# Shaping a nanobody against Muldoonvirus nucleotide reductase subunit C

The surface this nanobody covers on Muldoonvirus nucleotide reductase subunit C is a patch of strands and loops, rich in aromatic side chains and edged with acidic ones.

Target (possibly one domain of the protein): MKQLADVLKLIADEFYENGKEPGESWDLVDEDDWTDEGKYQYRSDVYFIPEHDVHVCVSSSRSGSHWSDWYYGDYYFSIVAPQTKTVTVTSYPSLEGDWNEAIINGD

Starting nanobody: EVQLVESGGGLVQAGESLRLSCAASGSKFRFWEMGWYRQPPGKQREGVAAITSRGTTYYAESVKGRFAISKANAKNTVYLQMNSLRPEDTAVYYCKVEAFSNSYWGQGTQVTVSS

All structures and binding outcomes here are computed, and none is measured. Residues are numbered sequentially, not by an antibody scheme. Each candidate mutates the parent sequence, meaning the best nanobody so far. Residues are the nanobody's unless marked as the target's.

## Candidate 1: W32→Y/E33→R/R54→G

W32 lies against target W34, R43 and Y72, E33 salt-bridges target R62, and R54 lines target E31–D33. Can all three change?

Prediction: Binding is much weaker, with no reliable docking. An arginine facing target R62 may be repelled.

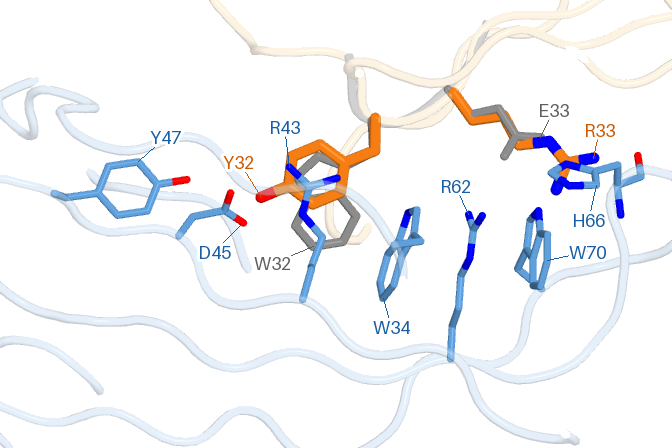
W32→Y/E33→R overlaid on the parent's pose near target W34, R43 and R62, with old side chains gray, new ones orange and target residues blue. The close-ups each come from a single predicted structure, whose polar contacts are dashed; the discussion ignores those that don't recur across predictions.

## Candidate 2: R30→S/T56→Q

R30 in CDR1 salt-bridges target E31, and T56 in CDR2 hydrogen-bonds to target D33. What happens when both are replaced?

Prediction: The pair is beneficial and becomes the parent sequence. Both new residues only graze their partners, so the contacts don't explain the gain.

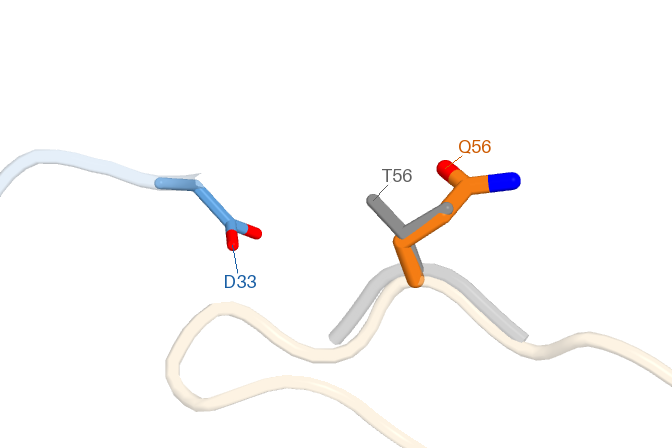
T56→Q beside target D33.

## Candidate 3: F29→I/F100→W

F29 nestles among target P22, W26, L28 and Y47, while F100 in CDR3 rests against target E21 and P22. How does redistributing their bulk work out?

Prediction: Binding is weaker. W100 reaches more target surface, including Y47 and V58, but I29 touches only target E21. Vacating the hydrophobic patch may outweigh the added contact.

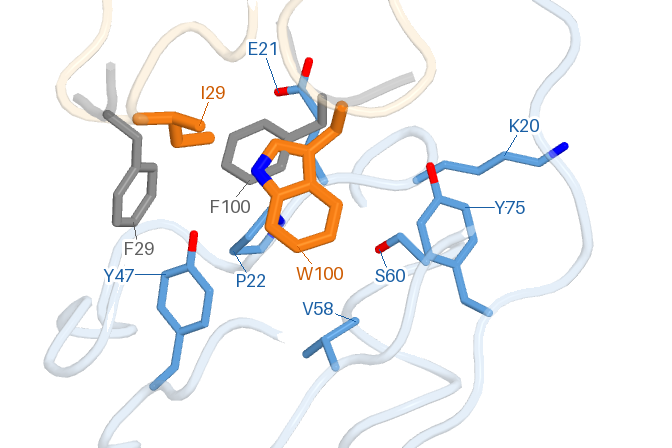
F29→I/F100→W near target E21, P22 and Y47.

## Candidate 4: A99→R/F100→Y

A99 brushes target E21, which F100 contacts along with target P22. What do a charge and a hydroxyl bring?

Prediction: The effect is neutral, so the parent stays. R99 salt-bridges target E21 and Y100 hydrogen-bonds to target Y47, but lost contacts with target W70 and Y72 may offset this.

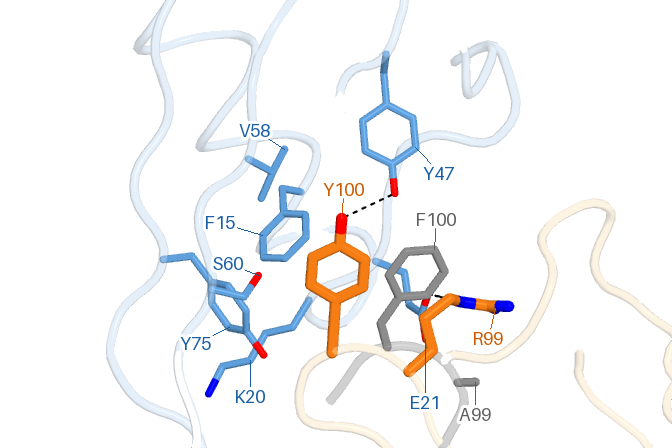
A99→R/F100→Y near target E21 and Y47.

## Candidate 5: K28→S/E33→V

K28 bonds to the backbone of target E24 and W26 and pairs with target D27. E33 engages target R62, H66 and W70. Do their charges matter?

Prediction: The mutations are strongly deleterious, leaving no dependable complex. Neither replacement can form a salt bridge, a likely cause.

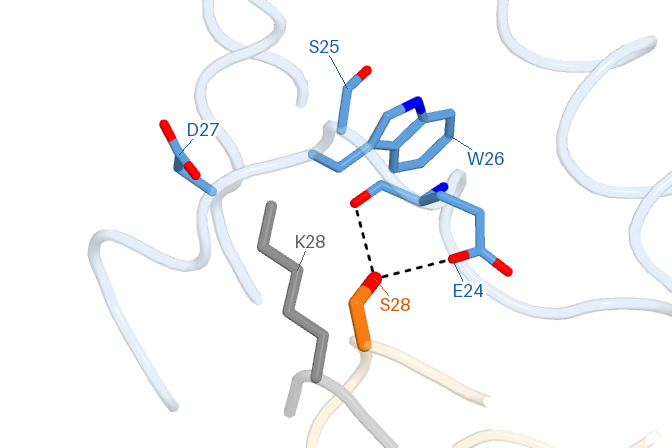
K28→S beside target E24–D27.

## Candidate 6: W32→Y/F100→Y/S101→A

W32 touches target W34, R43, S60 and Y72, F100 meets target E21 and P22, and S101 hydrogen-bonds to target Y75. Does moving hydroxyls around help?

Prediction: Binding comes out weaker. The tyrosines bond to target S60 and Y47, but Y32 loses target Y72 and F29 leaves much of its patch. The new bonds may not repay that packing.

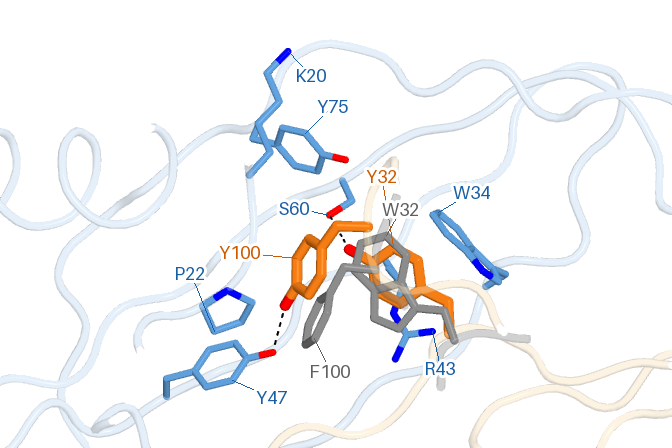
W32→Y/F100→Y near target W34, Y47 and S60.

## Candidate 7: K28→S/R54→P/Y59→H

K28 holds the target's E24–D27 stretch, R54 leans on target D33, and Y59 skims target W67. How do these replacements fare?

Prediction: They are deleterious. P54 touches target E31 and D33, but S28 has no lasting partner and F29 slips from target P22, W26 and L28. The lysine may help seat CDR1.

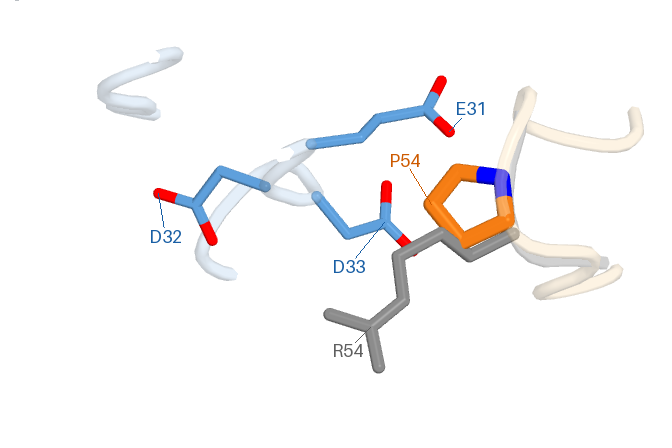
R54→P beside target E31–D33.

## Candidate 8: A99→T/F100→Y

A99 scarcely reaches target E21, and F100 lies against target E21 and P22. What if each gains a hydroxyl?

Prediction: Binding is weaker. T99 adds no real contact. Y100 again bonds to target Y47, but hydrogen bonds to target W70 and Y75 disappear elsewhere, possibly a poor trade.

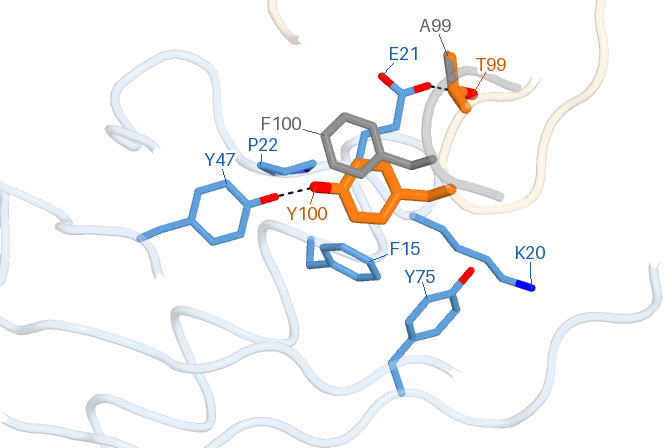
A99→T/F100→Y near target E21, P22 and Y47.

## Candidate 9: Y59→L/K96→D/S101→V

Y59 grazes target W67, K96 has no consistent partner, and S101 contacts target Y72 and Y75. Is there freedom here?

Prediction: Binding is far weaker, and no convincing pose emerges. Valine may crowd the tyrosines, or the charge reversal may unsettle CDR3, but neither is tested alone.

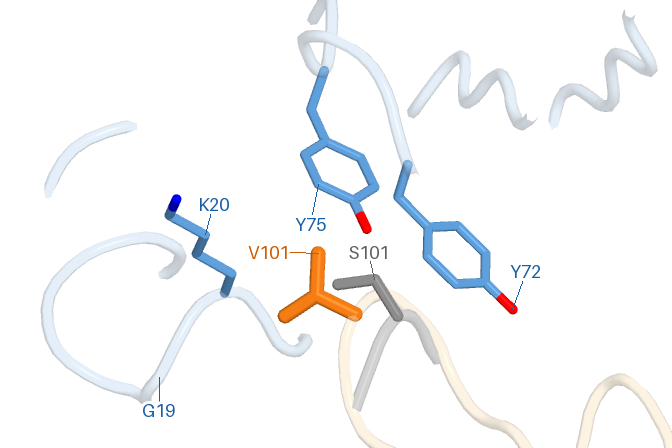
S101→V near target Y72 and Y75.

## Candidate 10: A99→R/S101→G/N102→H

A99 brushes target E21, S101 bonds to target Y75, and N102 bonds to target E21 and the G19 backbone. What does reworking this CDR3 stretch do?

Prediction: Binding is stronger, making this the new parent sequence. R99 salt-bridges target E21, H102 bonds to the backbone of target G19 and K20, and G101 makes little contact. Glycine may let its neighbors settle, though the credit cannot be divided.

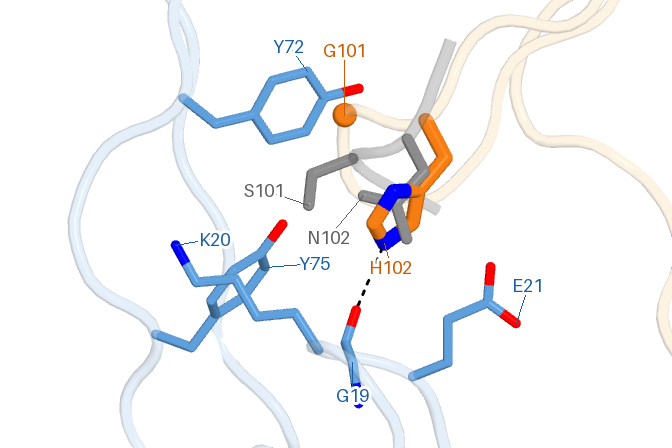
S101→G/N102→H near target G19–E21, Y72 and Y75.

## Candidate 11: F29→Y/W32→D/E98→S

F29 fills its hydrophobic patch, W32 spans target W34, R43, S60 and Y72, and E98 bonds to target R62 and Y72. Can different polar contacts serve?

Prediction: The combination is highly deleterious. Y29 keeps most of its packing and D32 salt-bridges target R43, but S98 loses touch with the target. Giving up the large ring and the link from E98 to target R62 probably costs more.

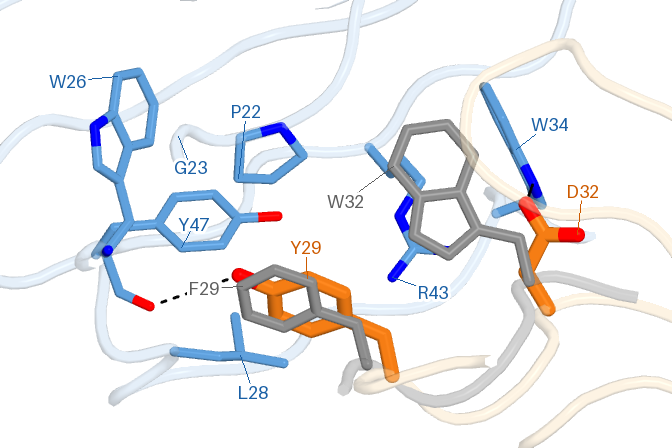
F29→Y/W32→D near target W26, W34 and R43.

## Candidate 12: F100→Y/G101→A

F100 now touches target F15, P22 and Y75, while G101 skims target Y72 and Y75. What does a little more bulk do?

Prediction: Weaker binding results. Y100 bonds to target Y47 and A101 meets target Y72, yet H102 loses its bond to target K20. The loop may have shifted unfavorably.

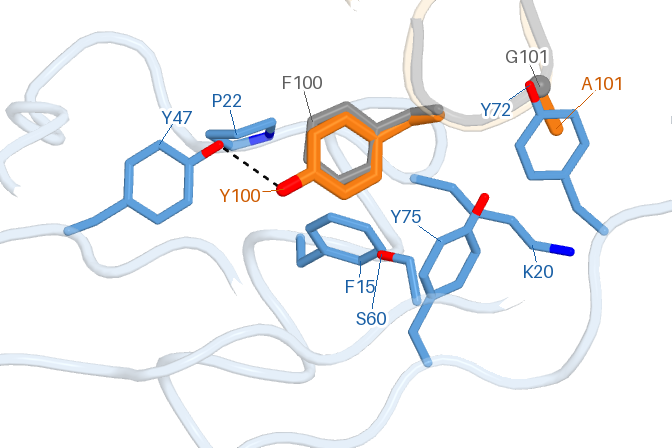
F100→Y/G101→A near target Y47, Y72 and Y75.

## Candidate 13: T52→N/Y58→H

In CDR2, T52 hydrogen-bonds to target D33, and Y58 lies against target H66 and W67. Are similar side chains interchangeable?

Prediction: Binding is much weaker. N52 loses target D33, H58 bonds to target H66 but leaves target W67, and S53 drops its bonds to target D33 and R43. CDR2 seems to need a precise fit.

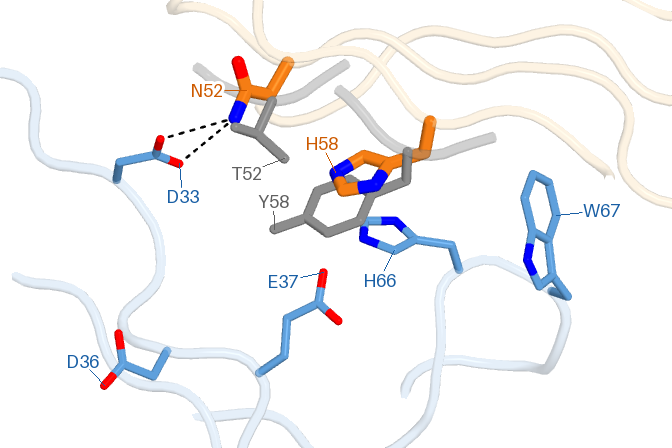
T52→N/Y58→H near target D33, H66 and W67.

## Candidate 14: W32→Q/E33→Q/R99→N

W32 covers target W34, R43, S60 and Y72, while E33 and R99 salt-bridge target R62 and E21, respectively. Can amides stand in?

Prediction: The change is deleterious. Q32 retains only target R43, and N99 disengages. Q33 still hydrogen-bonds to target R62 and H66, but without a charge. Lost packing and salt bridges could both contribute.

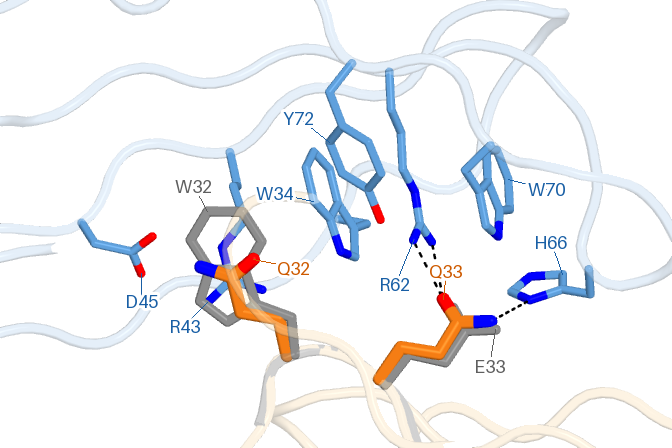
W32→Q/E33→Q near target R43, R62 and H66.

## Candidate 15: E33→V/Y104→P

E33 engages target R62 and H66, whereas Y104 hardly reaches target E21. How do nonpolar replacements behave?

Prediction: Binding is far weaker, with no trustworthy docking. Valine cannot pair with target R62, and proline may also distort the base of CDR3.

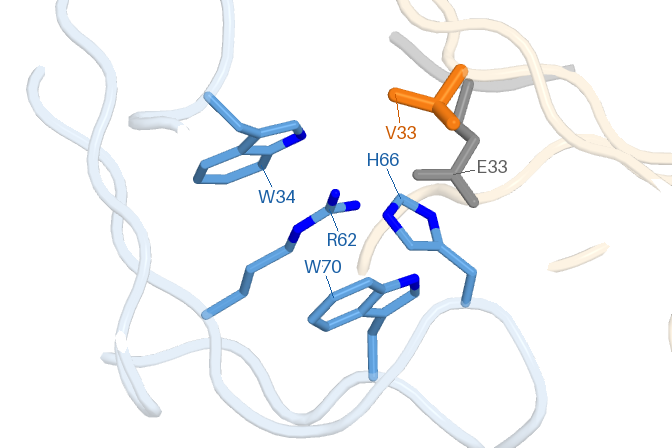
E33→V overlaid on the parent's pose near target R62 and H66.

## Candidate 16: R54→Y/F100→G

R54 salt-bridges target D30 and runs along target E31–D33, while F100 contacts target F15, P22 and Y75. What if one site gains a ring and the other loses one?

Prediction: The pair is beneficial and is carried forward. Y54 lies along target E31–D33, keeping the backbone hydrogen bonds. G100 bonds to target Y72 through its backbone, and R99 switches from target E21 to Y47. A more flexible CDR3 may seat better, though either mutation could drive the gain.

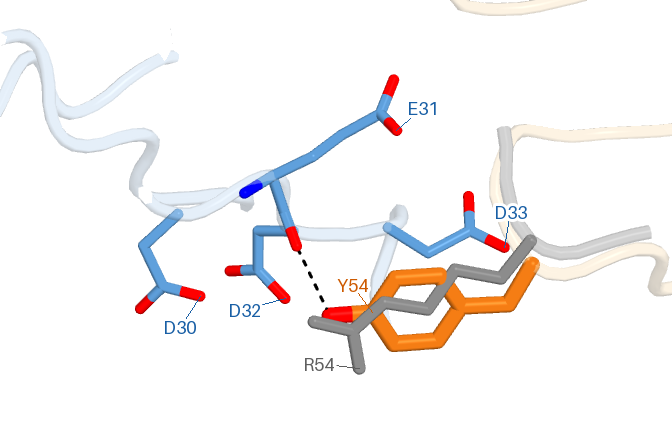
R54→Y beside target D30–D33.

## What this target wants

Candidate 16 is the best overall, and its predicted binding is much stronger than the starting nanobody's, with a confidently modelled interface. It carries R30→S/R54→Y/T56→Q/A99→R/F100→G/S101→G/N102→H.

Final nanobody: EVQLVESGGGLVQAGESLRLSCAASGSKFSFWEMGWYRQPPGKQREGVAAITSYGQTYYAESVKGRFAISKANAKNTVYLQMNSLRPEDTAVYYCKVERGGHSYWGQGTQVTVSS

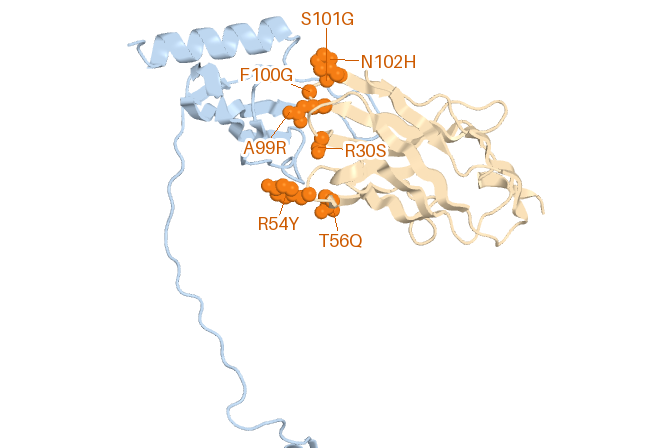
The final complex, with the target pale blue, the nanobody pale orange and mutated side chains as orange spheres.

Because mutations come in groups, the lessons for individual positions are inferences. The predictions favor acids at 33 and 98 facing target R62, and lysine at 28 beside target E24–D27. They favor aromatic rings over the target's packing surfaces: F29 against target P22, L28 and Y47, W32 against target W34, R43 and Y72, and Y58 with framework Y37 against target H66 and W67.

Along the target's acidic E31–D33 loop, the favored arrangement is small hydroxyl residues at 52 and 53 with tyrosine at 54. In CDR3, it is glycines at 100 and 101 flanked by hydrogen-bonding R99 and H102.

The predictions argue against removing the charge at 33, shrinking W32, disturbing T52 and Y58 together, or enlarging position 100, where added contacts never come with a predicted gain.